Redesigning a minibinder against a PLAT domain-containing protein

The target is a PLAT domain-containing protein from Pseudomonadota.

Target sequence: MHKQNKTNVFATSLLALMVLNTADADEVQILAADVENSGGNRWSVNVTLQHDDTGWDHYADNWRVVDGEGSTLGERVLLHPHVDEQPFTRGLGGVVVPEGMTMVYIEAHDSVHGWTPKRLDVDLSKATGGRLRVEAE

Starting binder sequence: QSLLEFLKAFDDGDDEKLIEKIEEMIKEPEFEEAKEELEELKEALKNGPKVEVEKAFMKFFRKIAKSNPKYEKELHEFFKNNY

Co-folded model of the target and the binder:
Amino acid sequence: MHKQNKTNVFATSLLALMVLNTADADEVQILAADVENSGGNRWSVNVTLQHDDTGWDHYADNWRVVDGEGSTLGERVLLHPHVDEQPFTRGLGGVVVPEGMTMVYIEAHDSVHGWTPKRLDVDLSKATGGRLRVEAE
Amino acid sequence: QSLLEFLKAFDDGDDEKLIEKIEEMIKEPEFEEAKEELEELKEALKNGPKVEVEKAFMKFFRKIAKSNPKYEKELHEFFKNNY
């Protein structure tokens, strides 16, 4: 009697599930944005990222502030890998947000996969005293 | 004319010295693979907005780090606690 049992099916299903779940580990994680109004429609933006940077072949190399149509309002170049400094925060001042716009989005970029499909939504209308902190869910 | 002198000028924010160093490095065989990046950086330093200068620096650093393990190590040590 051949004992081809359900163990092989379970192992295959488990591996498939684990592979799907680990695909997200290579993406840049946008942990938080801290925004501060610096007068009128100008904002300071500080973004906290997490990424398993390995060096110049694979690292978080950019983040940007975009509007709802995907147009760039500001771009922050990350000059070097952060292999040991994780998570890390870098800022961009003087981001102009057009009058009447309250929704902006943070996107991050890595040297292998490009811009993250997941963005951090920042609703500027929720700022109190010109300040707002948004954390990833 | 070495990467370390370039990095000192970069850290000092001395664009004039950076341009002078870049002009020297373009002539050196060890930077031949990064010649295009050095030319672009020189032009960005003269005429470009800050974001384009930063992109030009990043492209140069990435190019030399990937071409020579010695430079990768020097860049790692320089950036370890900076930028």

All structures and outcomes here are computed predictions, and none has been tested in the laboratory.

The binder's Phe61, in helix 4, rests against the target's Trp56. How does Phe61→His alter the way the starting design recognises the target?

Prediction: Recognition worsens greatly. The binder can no longer be placed with confidence, perhaps because a smaller, more polar ring is a poor partner for tryptophan.

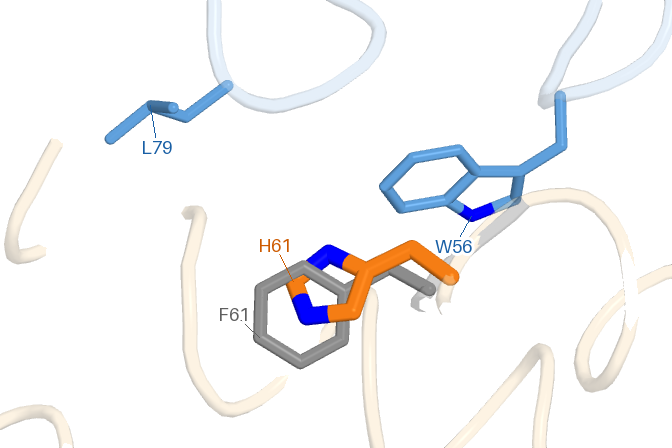
Phe61→His with target Trp56 and Leu79, showing the old side chain in gray, the new in orange and target residues in blue. Each close-up shows one of several predicted models, with close polar atoms joined by dashes; the text follows the consensus of the predictions, so the two can differ.

The binder's neighbouring Arg62 also lies against the target's Trp56. Does Arg62→Pro disrupt association?

Prediction: Yes, association is disrupted. Proline still touches Trp56, and binder Lys66 settles against target Asp57, but binder Val51 and Lys55 lose their packing against target Glu75 and Val77, respectively. Proline removes a charge and may distort the helix.

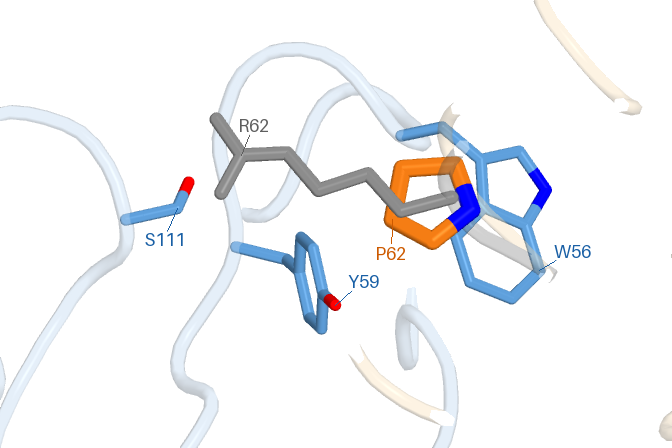
Arg62→Pro with target Trp56, Tyr59 and Ser111.

Is the binder improved by Arg62→Tyr, which offers the target's Trp56 an aromatic neighbour in place of arginine?

Prediction: It appears not; binding worsens. Tyrosine keeps the Trp56 contact, suggesting that arginine supplies something beyond packing.

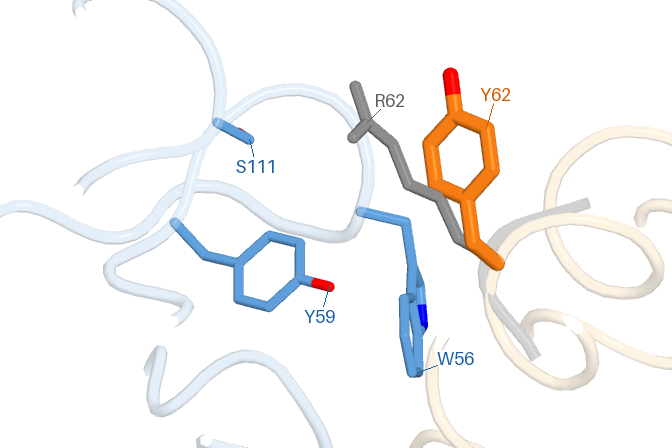
Arg62→Tyr with target Trp56, Tyr59 and Ser111.

From helix 1, the binder's Phe10 reaches the target's Leu79. How does Phe10→Leu alter recognition?

Prediction: Recognition worsens sharply. The new leucine makes no lasting contact with the target. Although hydrophobic, it is probably too short to span the gap.

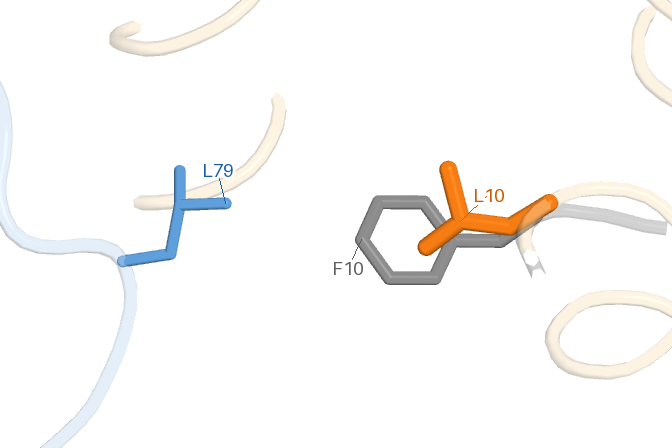
Phe10→Leu with target Leu79.

The binder's Met58, in helix 4, sits against the target's Val77, a strand residue. Does Met58→Trp disrupt association?

Prediction: Yes, severely. No reliable bound arrangement emerges. A rigid double ring may not fit where flexible methionine does.

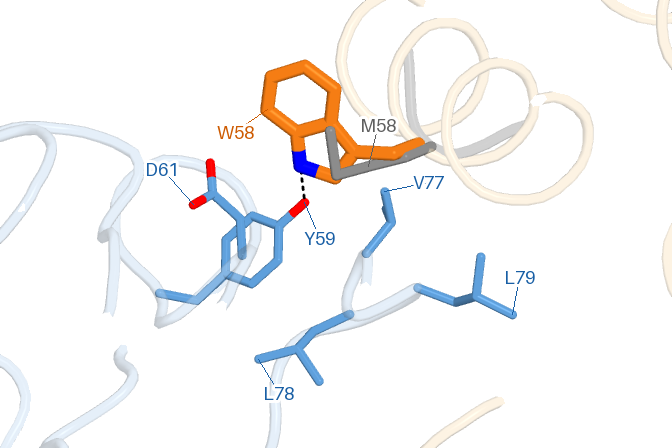
Met58→Trp with target Tyr59, Asp61, Val77, Leu78 and Leu79.

Is the binder improved by Phe61→Tyr, which adds a hydroxyl to the ring that meets the target's Trp56?

Prediction: It appears not; binding is far worse. The binder's placement is again uncertain. Histidine and tyrosine both add polarity, so this position seems to need a wholly nonpolar side chain.

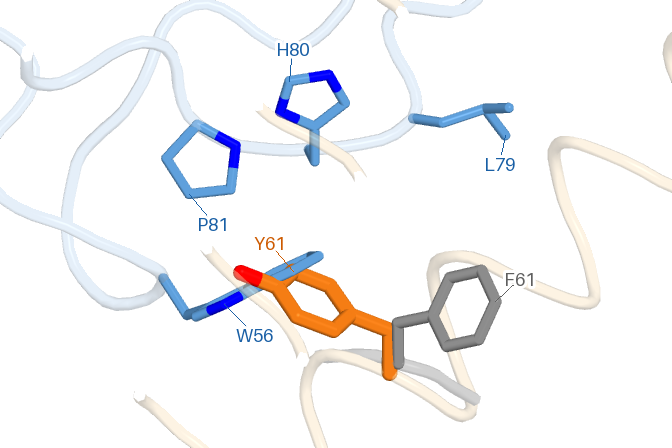
Phe61→Tyr, laid onto the earlier design's pose, with target Trp56, Leu79, His80 and Pro81.

Arg62→Met replaces the binder's arginine beside target Trp56 with a flexible, uncharged chain. How does it alter recognition?

Prediction: Recognition worsens greatly. The Trp56 contact survives, and binder Glu54 and Tyr83 gain contacts with target Leu79 and His80, respectively. However, binder Val51 leaves target Glu75, binder Met58 leaves target Val77, and binder Lys66 loses its salt bridge to target Asp57. Positive charge at position 62 may help seat the whole helix.

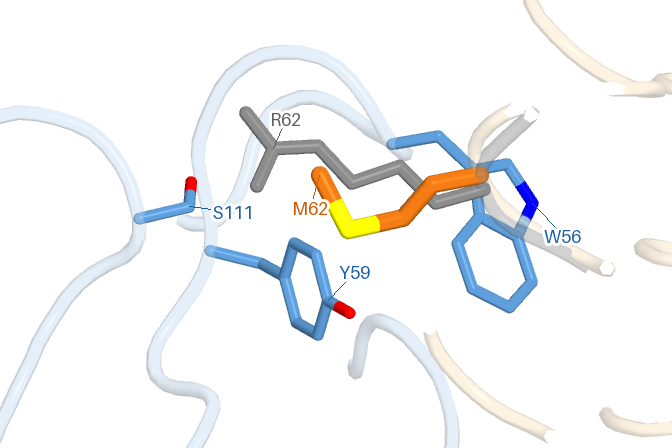
Arg62→Met with target Trp56, Tyr59 and Ser111.

The binder's Glu54, in helix 4, leans on the target's Val77. Does Glu54→Asn disrupt association?

Prediction: No, association is essentially unaffected. Asparagine touches both Val77 and Leu79 of the target, but a polar amide probably gains little from these hydrophobic partners.

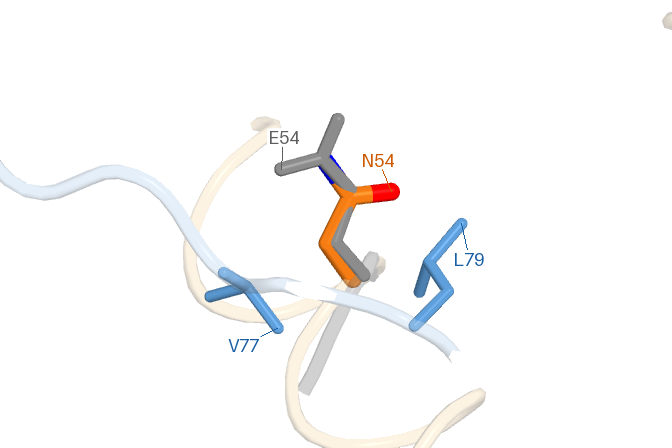
Glu54→Asn with target Val77 and Leu79.

In helix 5, the binder's Glu72 only grazes the target's Trp56. Is the binder improved by Glu72→Asp?

Prediction: It appears not; binding hardly changes. Aspartate forms a hydrogen bond to Trp56, which may merely replace one with water. The starting design remains the current lead.

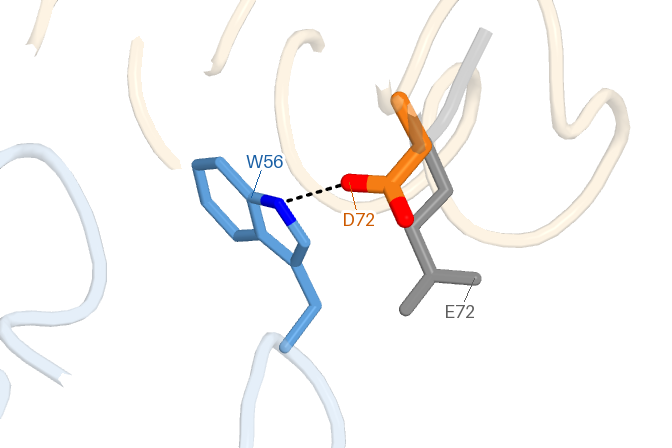
Glu72→Asp with target Trp56.

Glu54→Met removes the charge from a binder residue lying against the target's Val77. How does it alter recognition?

Prediction: Recognition improves, and this design becomes the current lead. Methionine covers target Val77 and Leu79. Asparagine reaches the same pair without benefit, so the gain likely comes from matching a nonpolar side chain to a nonpolar patch.

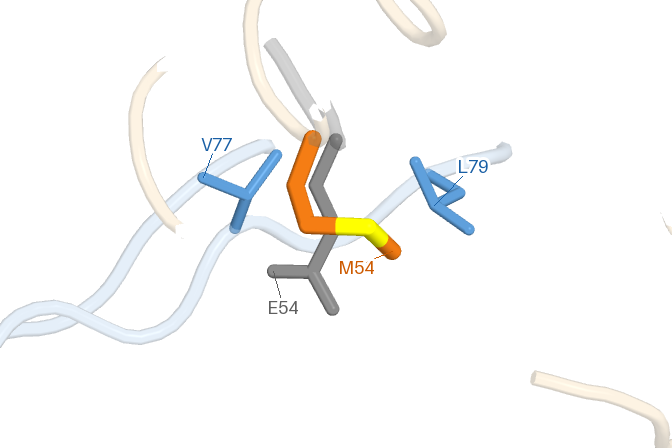
Glu54→Met with target Val77 and Leu79.

In the current lead, the terminal loop residue Tyr83 rests on the target's Leu79. Does Tyr83→Asp disrupt association?

Prediction: Yes, association is disrupted. Aspartate makes a salt bridge with target Arg90, but that apparently does not repay the loss of the ring's packing.

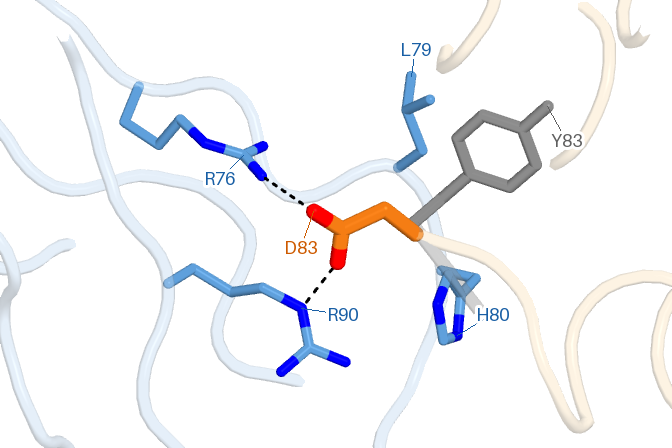
Tyr83→Asp with target Arg76, Leu79, His80 and Arg90.

Is the binder improved by Arg62→Lys, which exchanges one basic side chain for another against the target's Trp56?

Prediction: It appears not; binding is about the same, and arginine stays. Lysine touches Trp56, as every replacement here does, yet it alone is tolerated. That points to positive charge as the useful feature.

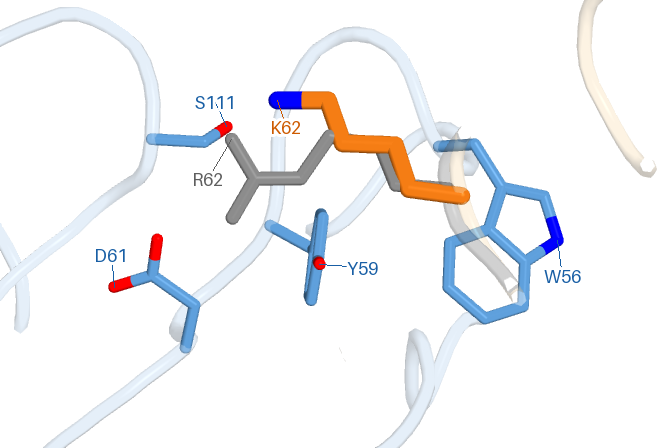
Arg62→Lys with target Trp56, Tyr59, Asp61 and Ser111.

The binder's Phe57, in helix 4, just brushes the target's Leu79. How does Phe57→Met alter recognition?

Prediction: Recognition is practically unchanged, so phenylalanine stays. The new methionine fits against Leu79, and binder Met58 gains a contact with target Asp61, but these additions bring no evident advantage.

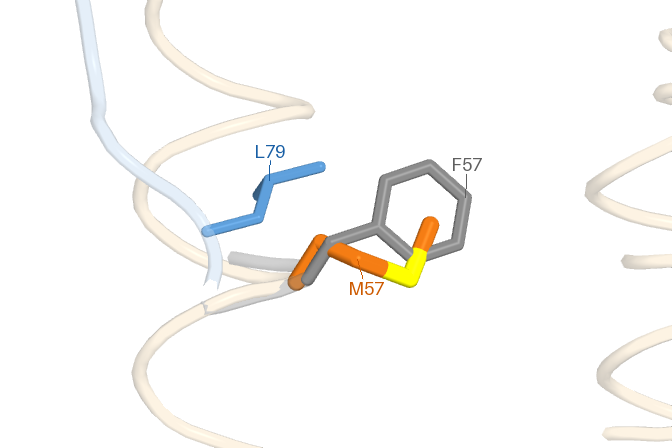
Phe57→Met with target Leu79.

Asn81, in the binder's terminal loop, has no persistent contact with the target. Does Asn81→Gly disrupt association?

Prediction: No, association is promoted, and Gly81 joins Met54 in the current lead. Glycine has no persistent partner either, so contacts do not explain the gain. Its backbone freedom might help the tail settle.

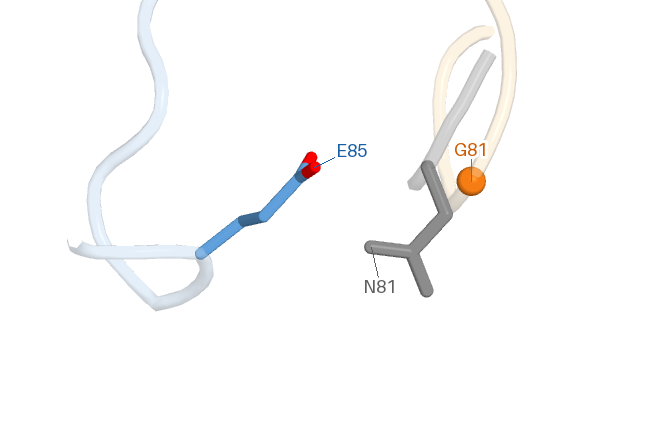
Asn81→Gly with target Glu85.

The binder's Tyr83 now touches target Leu79 and makes a backbone hydrogen bond to target Arg90. Is the binder improved by Tyr83→Arg?

Prediction: It appears not; binding worsens. Arginine finds no stable partner, and binder Asn82 loses its backbone hydrogen bond to target His80. Since either charge at position 83 does harm, tyrosine's ring probably helps anchor the tail.

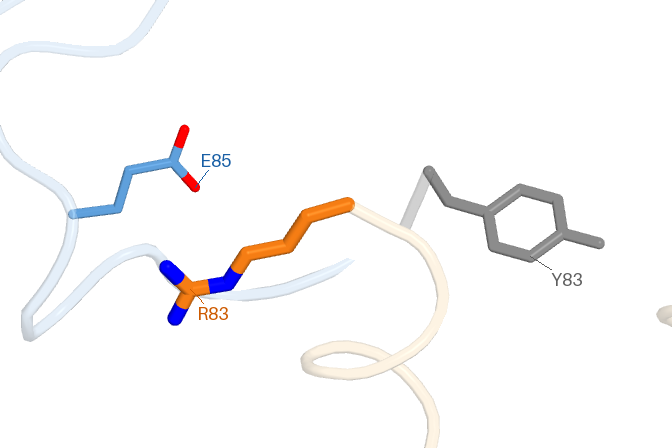
Tyr83→Arg, with the old binder laid onto the new pose, alongside target Glu85.

In the current lead, Met58 lies across the target's Val77 and Leu79. How does Met58→Arg alter recognition?

Prediction: Recognition improves, and the substitution is carried forward. Arginine keeps both contacts, extends to target Tyr59 and Asp61, and hydrogen bonds to the backbone of target Asp61 and Leu78. Binder Arg62 also gains a salt bridge with target Asp57. Unlike bulky tryptophan, arginine seems able to preserve methionine's packing with its slender stem while its tip reaches backbone oxygens.

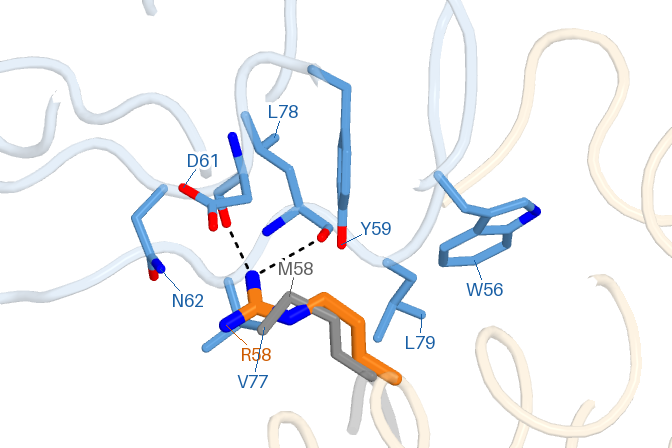
Met58→Arg with target Trp56, Tyr59, Asp61, Asn62, Val77, Leu78 and Leu79.

The binder's Phe79, in helix 5, presses against the target's His80. Does Phe79→Val disrupt association?

Prediction: Yes, association is disrupted. Valine still touches His80, but binder Asn82 loses its backbone hydrogen bond to that residue. The larger ring may keep the tail and the target's loop aligned.

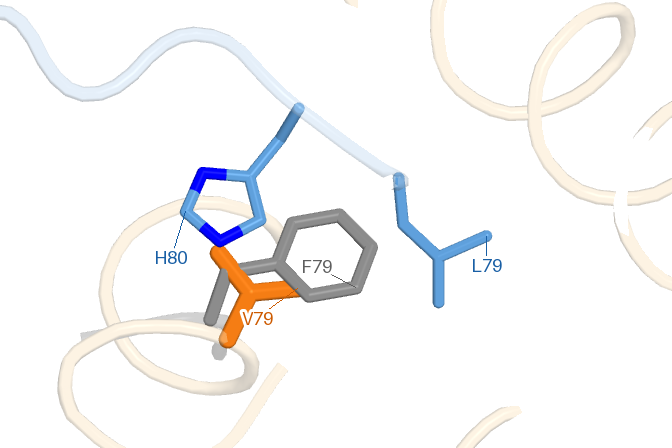
Phe79→Val with target Leu79 and His80.

The best design combines Glu54→Met, Asn81→Gly and Met58→Arg. It is predicted to bind far better than the starting design, with a confidently modelled interface.

Final binder sequence: QSLLEFLKAFDDGDDEKLIEKIEEMIKEPEFEEAKEELEELKEALKNGPKVEVMKAFRKFFRKIAKSNPKYEKELHEFFKGNY

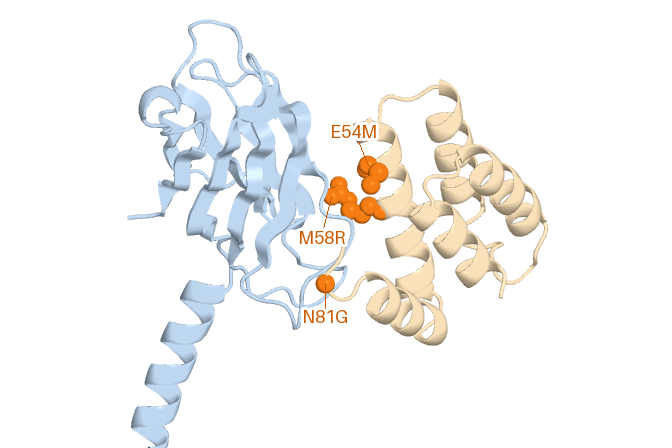
The final complex, with the target in pale blue, the binder in pale orange and the side chains that differ from the start as orange spheres.

The predictions favor a binder whose helix 4 covers two hydrophobic sites on the target. At the first, target Val77 and Leu79, they favor a nonpolar chain at binder position 54, the reach of binder Phe10, and an arginine at binder position 58 that both packs and hydrogen bonds to the target's backbone. At the second, target Trp56, they favor phenylalanine at binder position 61 and a positive charge at 62. Salt bridges flank these sites, joining binder Lys55 to target Glu75, and binder Arg62 and Lys66 to target Asp57.

Toward the binder's C terminus, the predictions favor aromatic rings at positions 79 and 83, facing target His80 and Leu79 respectively, with glycine at binder position 81 and the backbone of binder Asn82 bonded to target His80 and Arg90. They argue against polar rings at binder position 61, uncharged residues at 62, tryptophan at 58, smaller side chains at 10 or 79, and a charged side chain at 83.